# Substitutions in an antibody Fv modelled against a DUF6504 protein

A tryptophan was the most distinctive residue of the binding site, set on a strand within a surface of neighbouring strands and a loop. The target was a DUF6504 domain-containing protein from an unclassified member of the candidate division Zixibacteria, and the binder was a 226-residue antibody Fv. All structures and binding outcomes described here were computed, not measured.

Target sequence: MNEPEFISEAVAVVRDEKLGGPVSFRWRGHEYAVKEVIATWADCGFPAGAPRKKDWRLRRHRNYYRVETTDGAVYELYHDRGVKLAPGNWVLYCRLA

Starting design: VH: QVQLQESGPELVKPGASVKISCKASGYTFTSSHMSWVKQSNGKSLEWIGIIYPRLIIINYNQKFKGKATLTVDQASSTAYMQLNSLTSEDSAVYYCVRAGYYGSLDYYWGQGTTLTVSS VL: DIVLTQSPSSIYASLGERVTLTCKASQDVDYALNWFQQKPGKSPKTLIYRADDLYDGVPSRFSGGGSGQDYSLTISSLEFEDIGIYYCLQGFGKSQTFGGGTRLEIK

Backbone model:
């Protein structure tokens, strides 16, 4: 598969107790175990063009995790850390292979 | 025991290319990321990039895109870094480091490869 | 890129003193913060990974701590062999980045 398959669905994630990254996730009734976290990054801060005031509720903090699952697939998830949402909202963003 | 054996010192002319090797042993080569790090003047450390050998997934520091190319040979458990269009600014010690992102295992450093770019 | 600011840049301390080094990240790195020691002419050596996990063979006088953007390395009782430069590294961002280092010397 040469192009990402976008999914963009909320998923339940079991996190590593220390690092907080995904150990497994449940999607459409199936459990997916993480074999390896291949890459991580954050997408946070304000949009281009600074707001006149730094309102913390306008900052979006998404921690992205590219993972290889034990079945050999590659997914990207993100943890949406929006301050008005329950901590730990997770989205299965796409499948890369 | 984990070992990372880098190729020996290189003396090269400006404009040339060089390919530094890092032979790994003592672990399953494809199960861990390999990073490359530049150290200039025995001080500042810069991360160049990282390769995941099983899937050949590479992330570069934007500063080194076009300068460095990371590859692996899984059969020989060897990681490579090619540096192109060398200038005196590329003179440094280069380390391979068994390490990955976030949830990776401990970091293990190679012995370093000294590169001298001199006319 | 995530910027790591180490402070202080130098520490002069006596044998047996408790020494604390800090590393502040420009954004949350979620415990993906590592500490290395480099002695003159040597490769860096891992001391701490994942913020507070002690690397095998590292003396128990070393400890790590912190979370989010603020991390620290503590040496509970300074020994002569602890002289060197200490670096932090974040492993969370797409580009991993190092701090500028803290030089530790004995008075």

Numbering is sequential along each chain. Binder residues are marked VH or VL, and unmarked residues belong to the target. Each trial was compared with the baseline, the best design up to that point.

## 1. VL Y31V

The VL Y31V variant was predicted to bind about as well as the starting design, which remained the baseline. The CDR-L1 tyrosine had rested against K18 in the target's loop, whereas valine only grazed K18 and L19. The ring therefore seemed to contribute little in this setting.

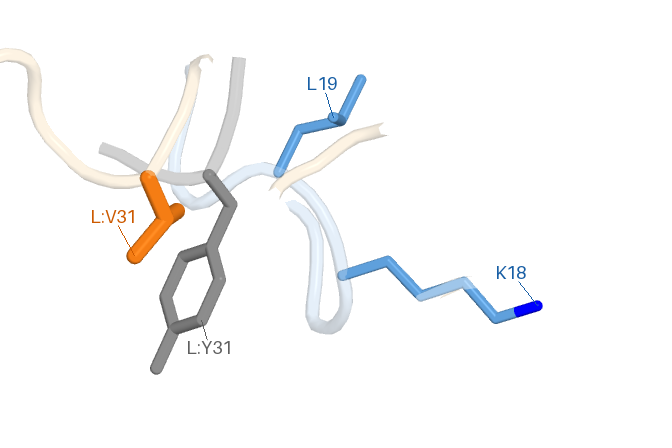
VL Y31V beside target K18 and L19, with the old side chain in gray, the new one in orange and target residues in blue. These views use one predicted model apiece and draw its polar contacts as dashes; the description keeps to bonds found in a majority of the models.

## 2. VH L105K

Modelling estimated that VH L105K boosted binding, and the substitution entered the baseline. Neither leucine nor lysine at this CDR-H3 position made lasting contact with the target, so the contacts did not explain the gain.

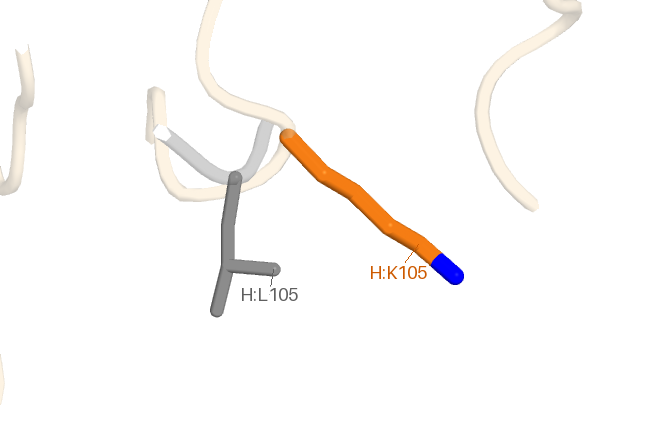
VH L105K, with no target residue near enough to be drawn.

## 3. VL A32I

The computed verdict on VL A32I was reduced binding, and it was discarded. Alanine and isoleucine in CDR-L1 both just brushed L19. Elsewhere, VL F92 gained a backbone hydrogen bond with W41, while VH Y52 lost its packing against E36. The branched side chain may have disturbed its neighbours without adding useful contact of its own.

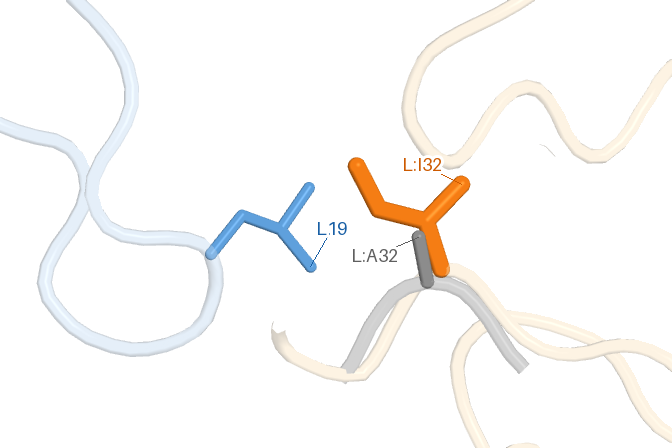
VL A32I beside target L19.

## 4. VH Y52P

With VH Y52P, predicted affinity fell far below the baseline. The CDR-H2 tyrosine had lain against E36 and I38 and hydrogen-bonded to E68, but the variant could not be placed reliably on the target. Loss of the aromatic surface was a likely cause, perhaps compounded by proline's constraint on the backbone.

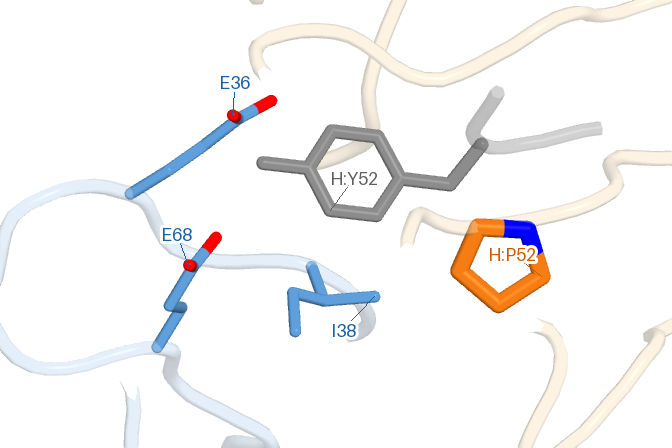
VH Y52P with target E36, I38 and E68.

## 5. VL D30N

The VL D30N variant was a better predicted binder than the baseline and replaced it. Aspartate in CDR-L1 had made only glancing contact with L19, G20 and Y65, whereas asparagine formed a hydrogen bond to R81. Besides supplying that bond, a neutral amide may have been easier than a charged carboxylate to accommodate beside a partly nonpolar patch.

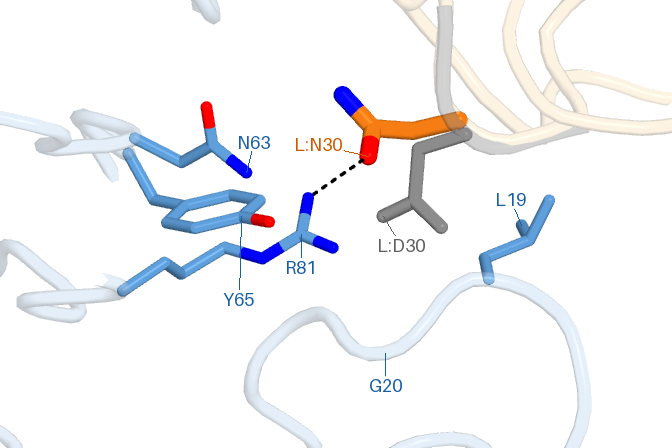
VL D30N with target L19, G20, N63, Y65 and R81.

## 6. VH Y101G

VH Y101G was estimated to diminish binding and was not kept. The CDR-H3 tyrosine had covered I38 and A39, while glycine made no sustained contact. VH Y102 gained a hydrogen bond to the L19 backbone, but VL F92 lost its packing against Y65. Glycine probably left nonpolar strand surface uncovered and may also have loosened the loop.

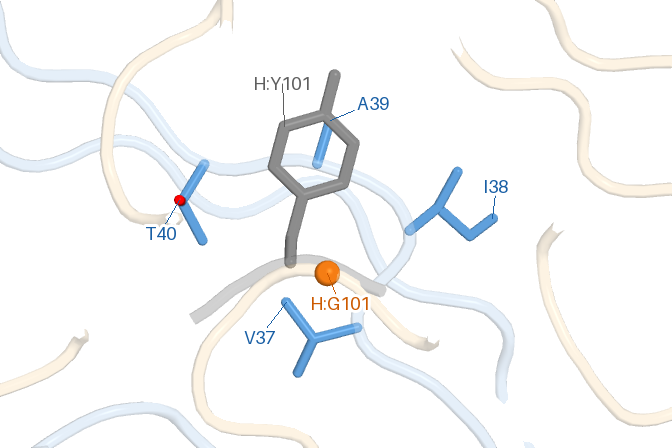
VH Y101G beside target V37, I38, A39 and T40.

## 7. VH Y102K

The modelled verdict on VH Y102K was greatly reduced binding. This CDR-H3 tyrosine had nestled among L19, G21, V37, T40 and Y65 and hydrogen-bonded to the G21 backbone, bridging the target's loop and strands. The lysine variant yielded no trustworthy arrangement of the complex. A flexible, charged chain was presumably a poor replacement for a broad ring in these largely nonpolar surroundings.

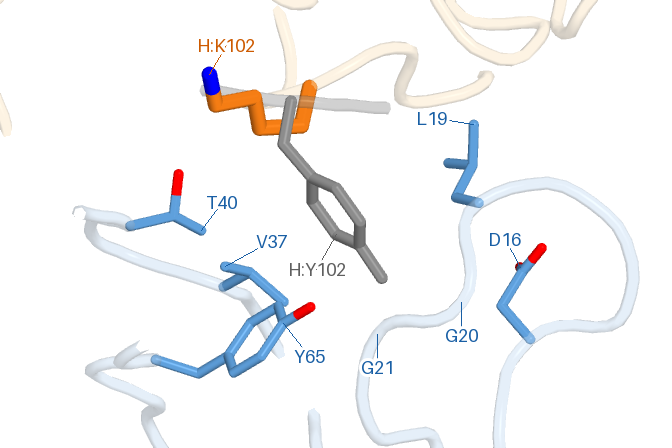
VH Y102K among target D16, L19, G20, G21, V37, T40 and Y65.

## 8. VH G103V

For VH G103V, computed affinity dropped steeply relative to the baseline. The CDR-H3 glycine had no stable contact with the target, and valine only skimmed L19 and E36, while VL F92 lost its packing against Y65. The loop may have needed glycine's small size or backbone freedom next to VH Y102, although the contacts alone did not account for so large a loss.

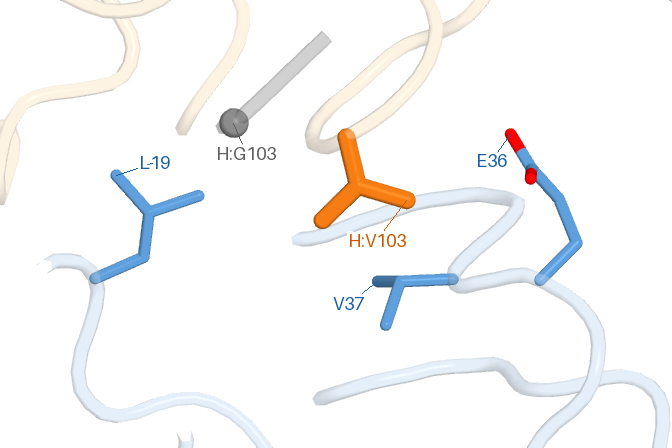
VH G103V with target L19, E36 and V37.

## 9. VH Y101L

The VH Y101L variant was predicted to be a worse binder than the baseline. Leucine leaned on E36 instead of I38 and A39, and the binder shifted. New hydrogen bonds ran from VH R54 to the G72 backbone and from VH Y102 and VL N30 to the L19 backbone. However, VL F92 lost its backbone hydrogen bond to T40 and its packing against T40 and W41. Together with the glycine result, this suggested that the tyrosine ring helped seat the binder in a way that aliphatic bulk could not.

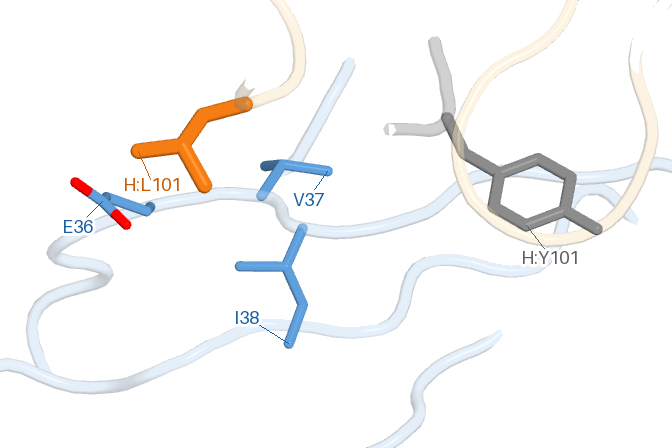
VH Y101L with target E36, V37 and I38, the old binder superimposed on the new pose.

## 10. VL F92L

Modelling indicated that VL F92L sharply diminished binding. The CDR-L3 phenylalanine had fitted against T40, W41, A42, N63 and Y65, with its backbone hydrogen-bonded to T40. With leucine, no dependable binding orientation emerged. Leucine is hydrophobic but lacks a flat aromatic face, so hydrophobicity alone appeared insufficient here.

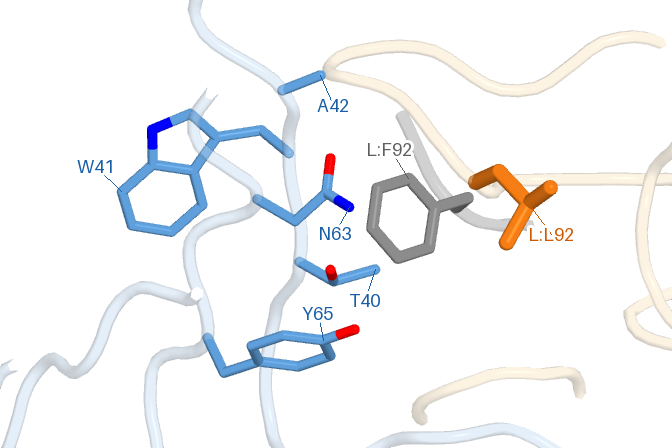
VL F92L with target T40, W41, A42, N63 and Y65.

## 11. VL F92Y

The prediction for VL F92Y was severely reduced binding. Tyrosine preserved the ring that had met the patch around W41 and Y65, yet the complex could not be modelled with confidence. The added hydroxyl may have lacked room or a hydrogen-bonding partner, which would imply a close fit around phenylalanine.

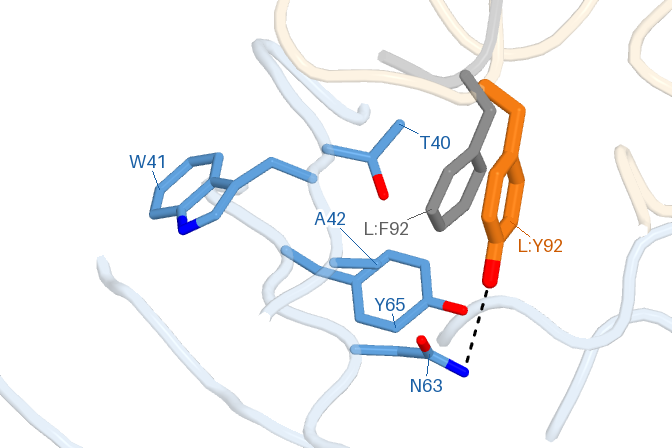
VL F92Y with target T40, W41, A42, N63 and Y65.

## 12. VL F92S

With VL F92S, expected affinity fell, and phenylalanine stayed. Serine retained packing and a backbone hydrogen bond with T40 but gave up W41, A42, N63 and Y65. The binder moved, with VH Y101 leaving A39 and VH R54 gaining a hydrogen bond to the G72 backbone. The penalty was milder than for leucine or tyrosine, possibly because an underfilled patch was easier to tolerate than an ill-fitting side chain.

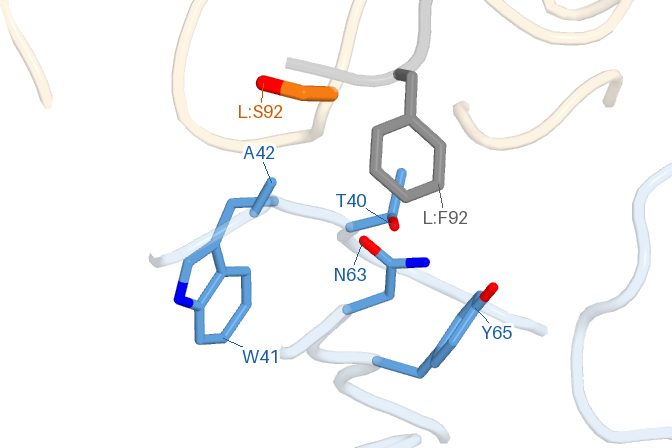
VL F92S with target T40, W41, A42, N63 and Y65.

## 13. VL D28Y

The VL D28Y variant was modelled as a weaker binder than the baseline. The CDR-L1 aspartate had formed a salt bridge with R81 in the starting design but by now touched it only lightly, and tyrosine found no steady partner. VL F92 lost packing against T40, W41 and N63, while VH R54 bonded to the G72 backbone and VH L55 met V74 and A97. The gains in VH apparently did not offset the losses in VL.

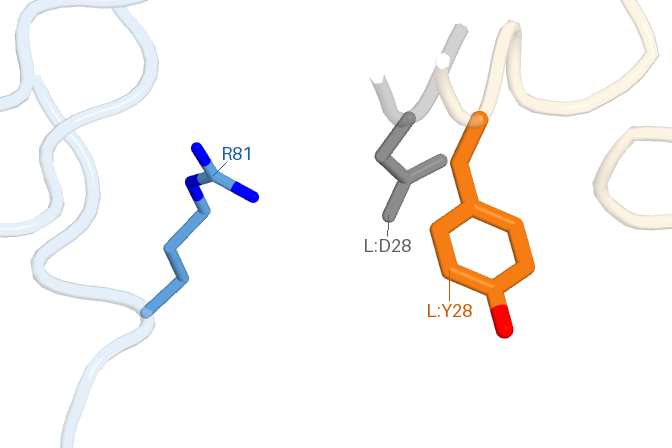
VL D28Y near target R81.

## 14. VL Y31V

On a baseline carrying VH L105K + VL D30N, VL Y31V was estimated to boost binding and was carried forward. Valine packed against both K18 and L19, where tyrosine had engaged only K18. VH R54 also gained a hydrogen bond to the G72 backbone, VH L55 contacted V74, and VH I57 contacted R66.

The same substitution had been neutral in trial 1. The adjacent VL N30 may have helped valine settle against the target's loop, but its influence was not separated from that of VH K105.

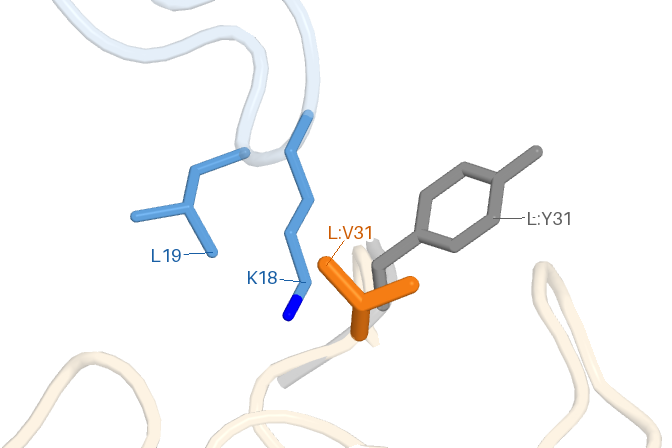
VL Y31V beside target K18 and L19.

## 15. VL K94D

The computed verdict on VL K94D was much weaker binding. The CDR-L3 lysine had lain against W41. Aspartate lost that contact and made a backbone-to-backbone hydrogen bond with T40, while VL G91 lost its own backbone bond to T40. Lysine's long aliphatic chain and positive charge both suit a tryptophan ring, and a short, negative side chain probably could not stand in for it.

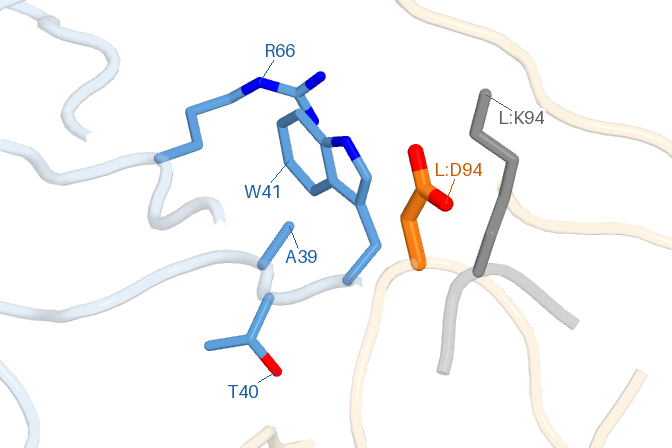
VL K94D with target A39, T40, W41 and R66.

## 16. VH Y52M

For VH Y52M, predicted affinity fell sharply. In this baseline the tyrosine packed only against I38, yet replacing it left the binder without a credible placement. Since both flexible methionine and rigid proline fared badly, the shape of the ring probably mattered, whether for covering I38 or for supporting CDR-H2.

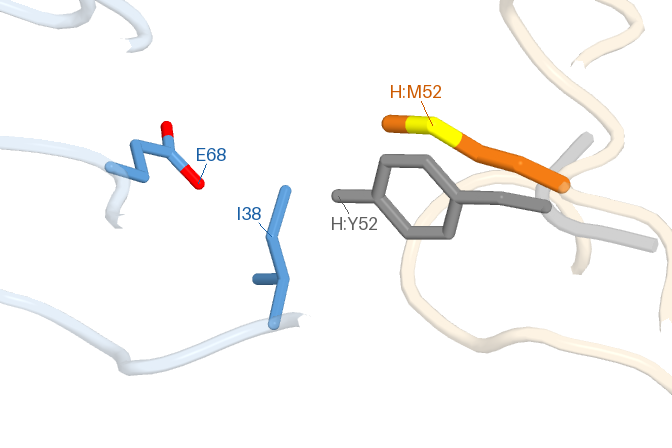
VH Y52M with target I38 and E68, the variant superimposed on the earlier design's pose.

## 17. VH R54K

The VH R54K variant was predicted to be about as good a binder as the baseline, which was left unchanged. Lysine in CDR-H2 preserved the salt bridge with E68 but lost arginine's hydrogen bond to the G72 backbone. That bond therefore appeared dispensable while the charge pair remained.

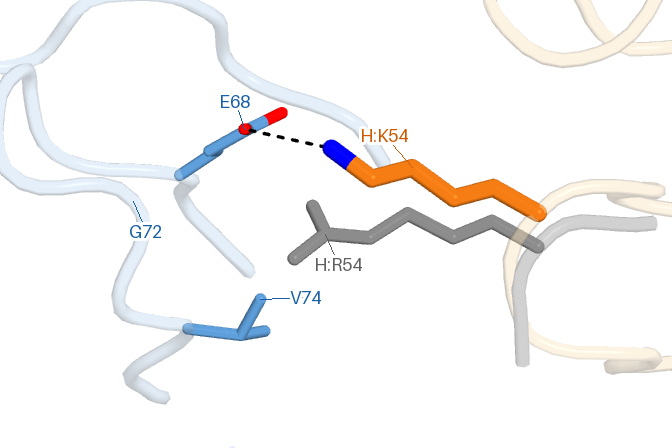
VH R54K with target E68, G72 and V74.

## The resulting design

The best design was that of trial 14, carrying VH L105K + VL D30N + VL Y31V. It was predicted to bind far better than the starting design, with moderate confidence in the modelled interface.

Final design: VH: QVQLQESGPELVKPGASVKISCKASGYTFTSSHMSWVKQSNGKSLEWIGIIYPRLIIINYNQKFKGKATLTVDQASSTAYMQLNSLTSEDSAVYYCVRAGYYGSKDYYWGQGTTLTVSS VL: DIVLTQSPSSIYASLGERVTLTCKASQDVNVALNWFQQKPGKSPKTLIYRADDLYDGVPSRFSGGGSGQDYSLTISSLEFEDIGIYYCLQGFGKSQTFGGGTRLEIK

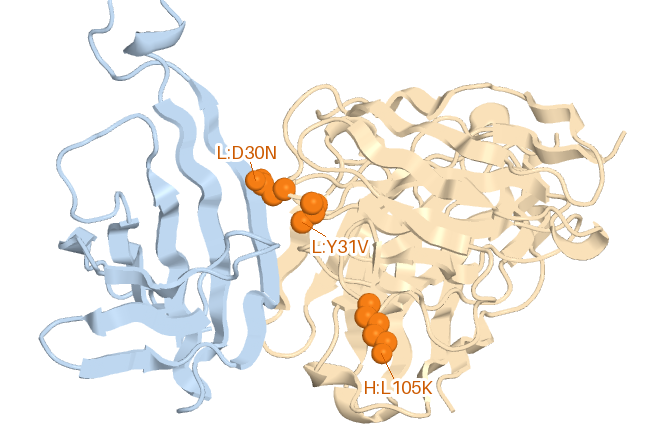
The whole final complex, with the target in pale blue, the binder in pale orange and side chains that differ from the start as orange spheres.

## What the predictions favoured

The predictions favoured an interface carried by aromatic side chains: VH Y52 on I38, VH Y101 on A39, VH Y102 between the target's loop and strands, and VL F92 against T40, W41, N63 and Y65. Every replacement tried at these positions lowered predicted binding, even the addition of a hydroxyl to VL F92. Beside W41, the long, positive VL K94 was strongly preferred to aspartate.

Near the target's loop, the models favoured a neutral amide at VL position 30 and, once that and VH K105 were present, a compact valine at VL position 31. Lysine at VH position 105 helped without any steady target contact. Either arginine or lysine served at VH position 54 opposite E68. The salt bridges from VL D52 and VL D53 to K18 and the hydrogen bond from VH H33 to the I38 backbone appeared in both the starting and final designs but were never tested.

The predictions argued against replacing the interface aromatics, reversing the charge beside W41, or adding bulk at VH G103, VL A32 or VL D28, where little direct contact did not mean that a larger side chain was tolerated.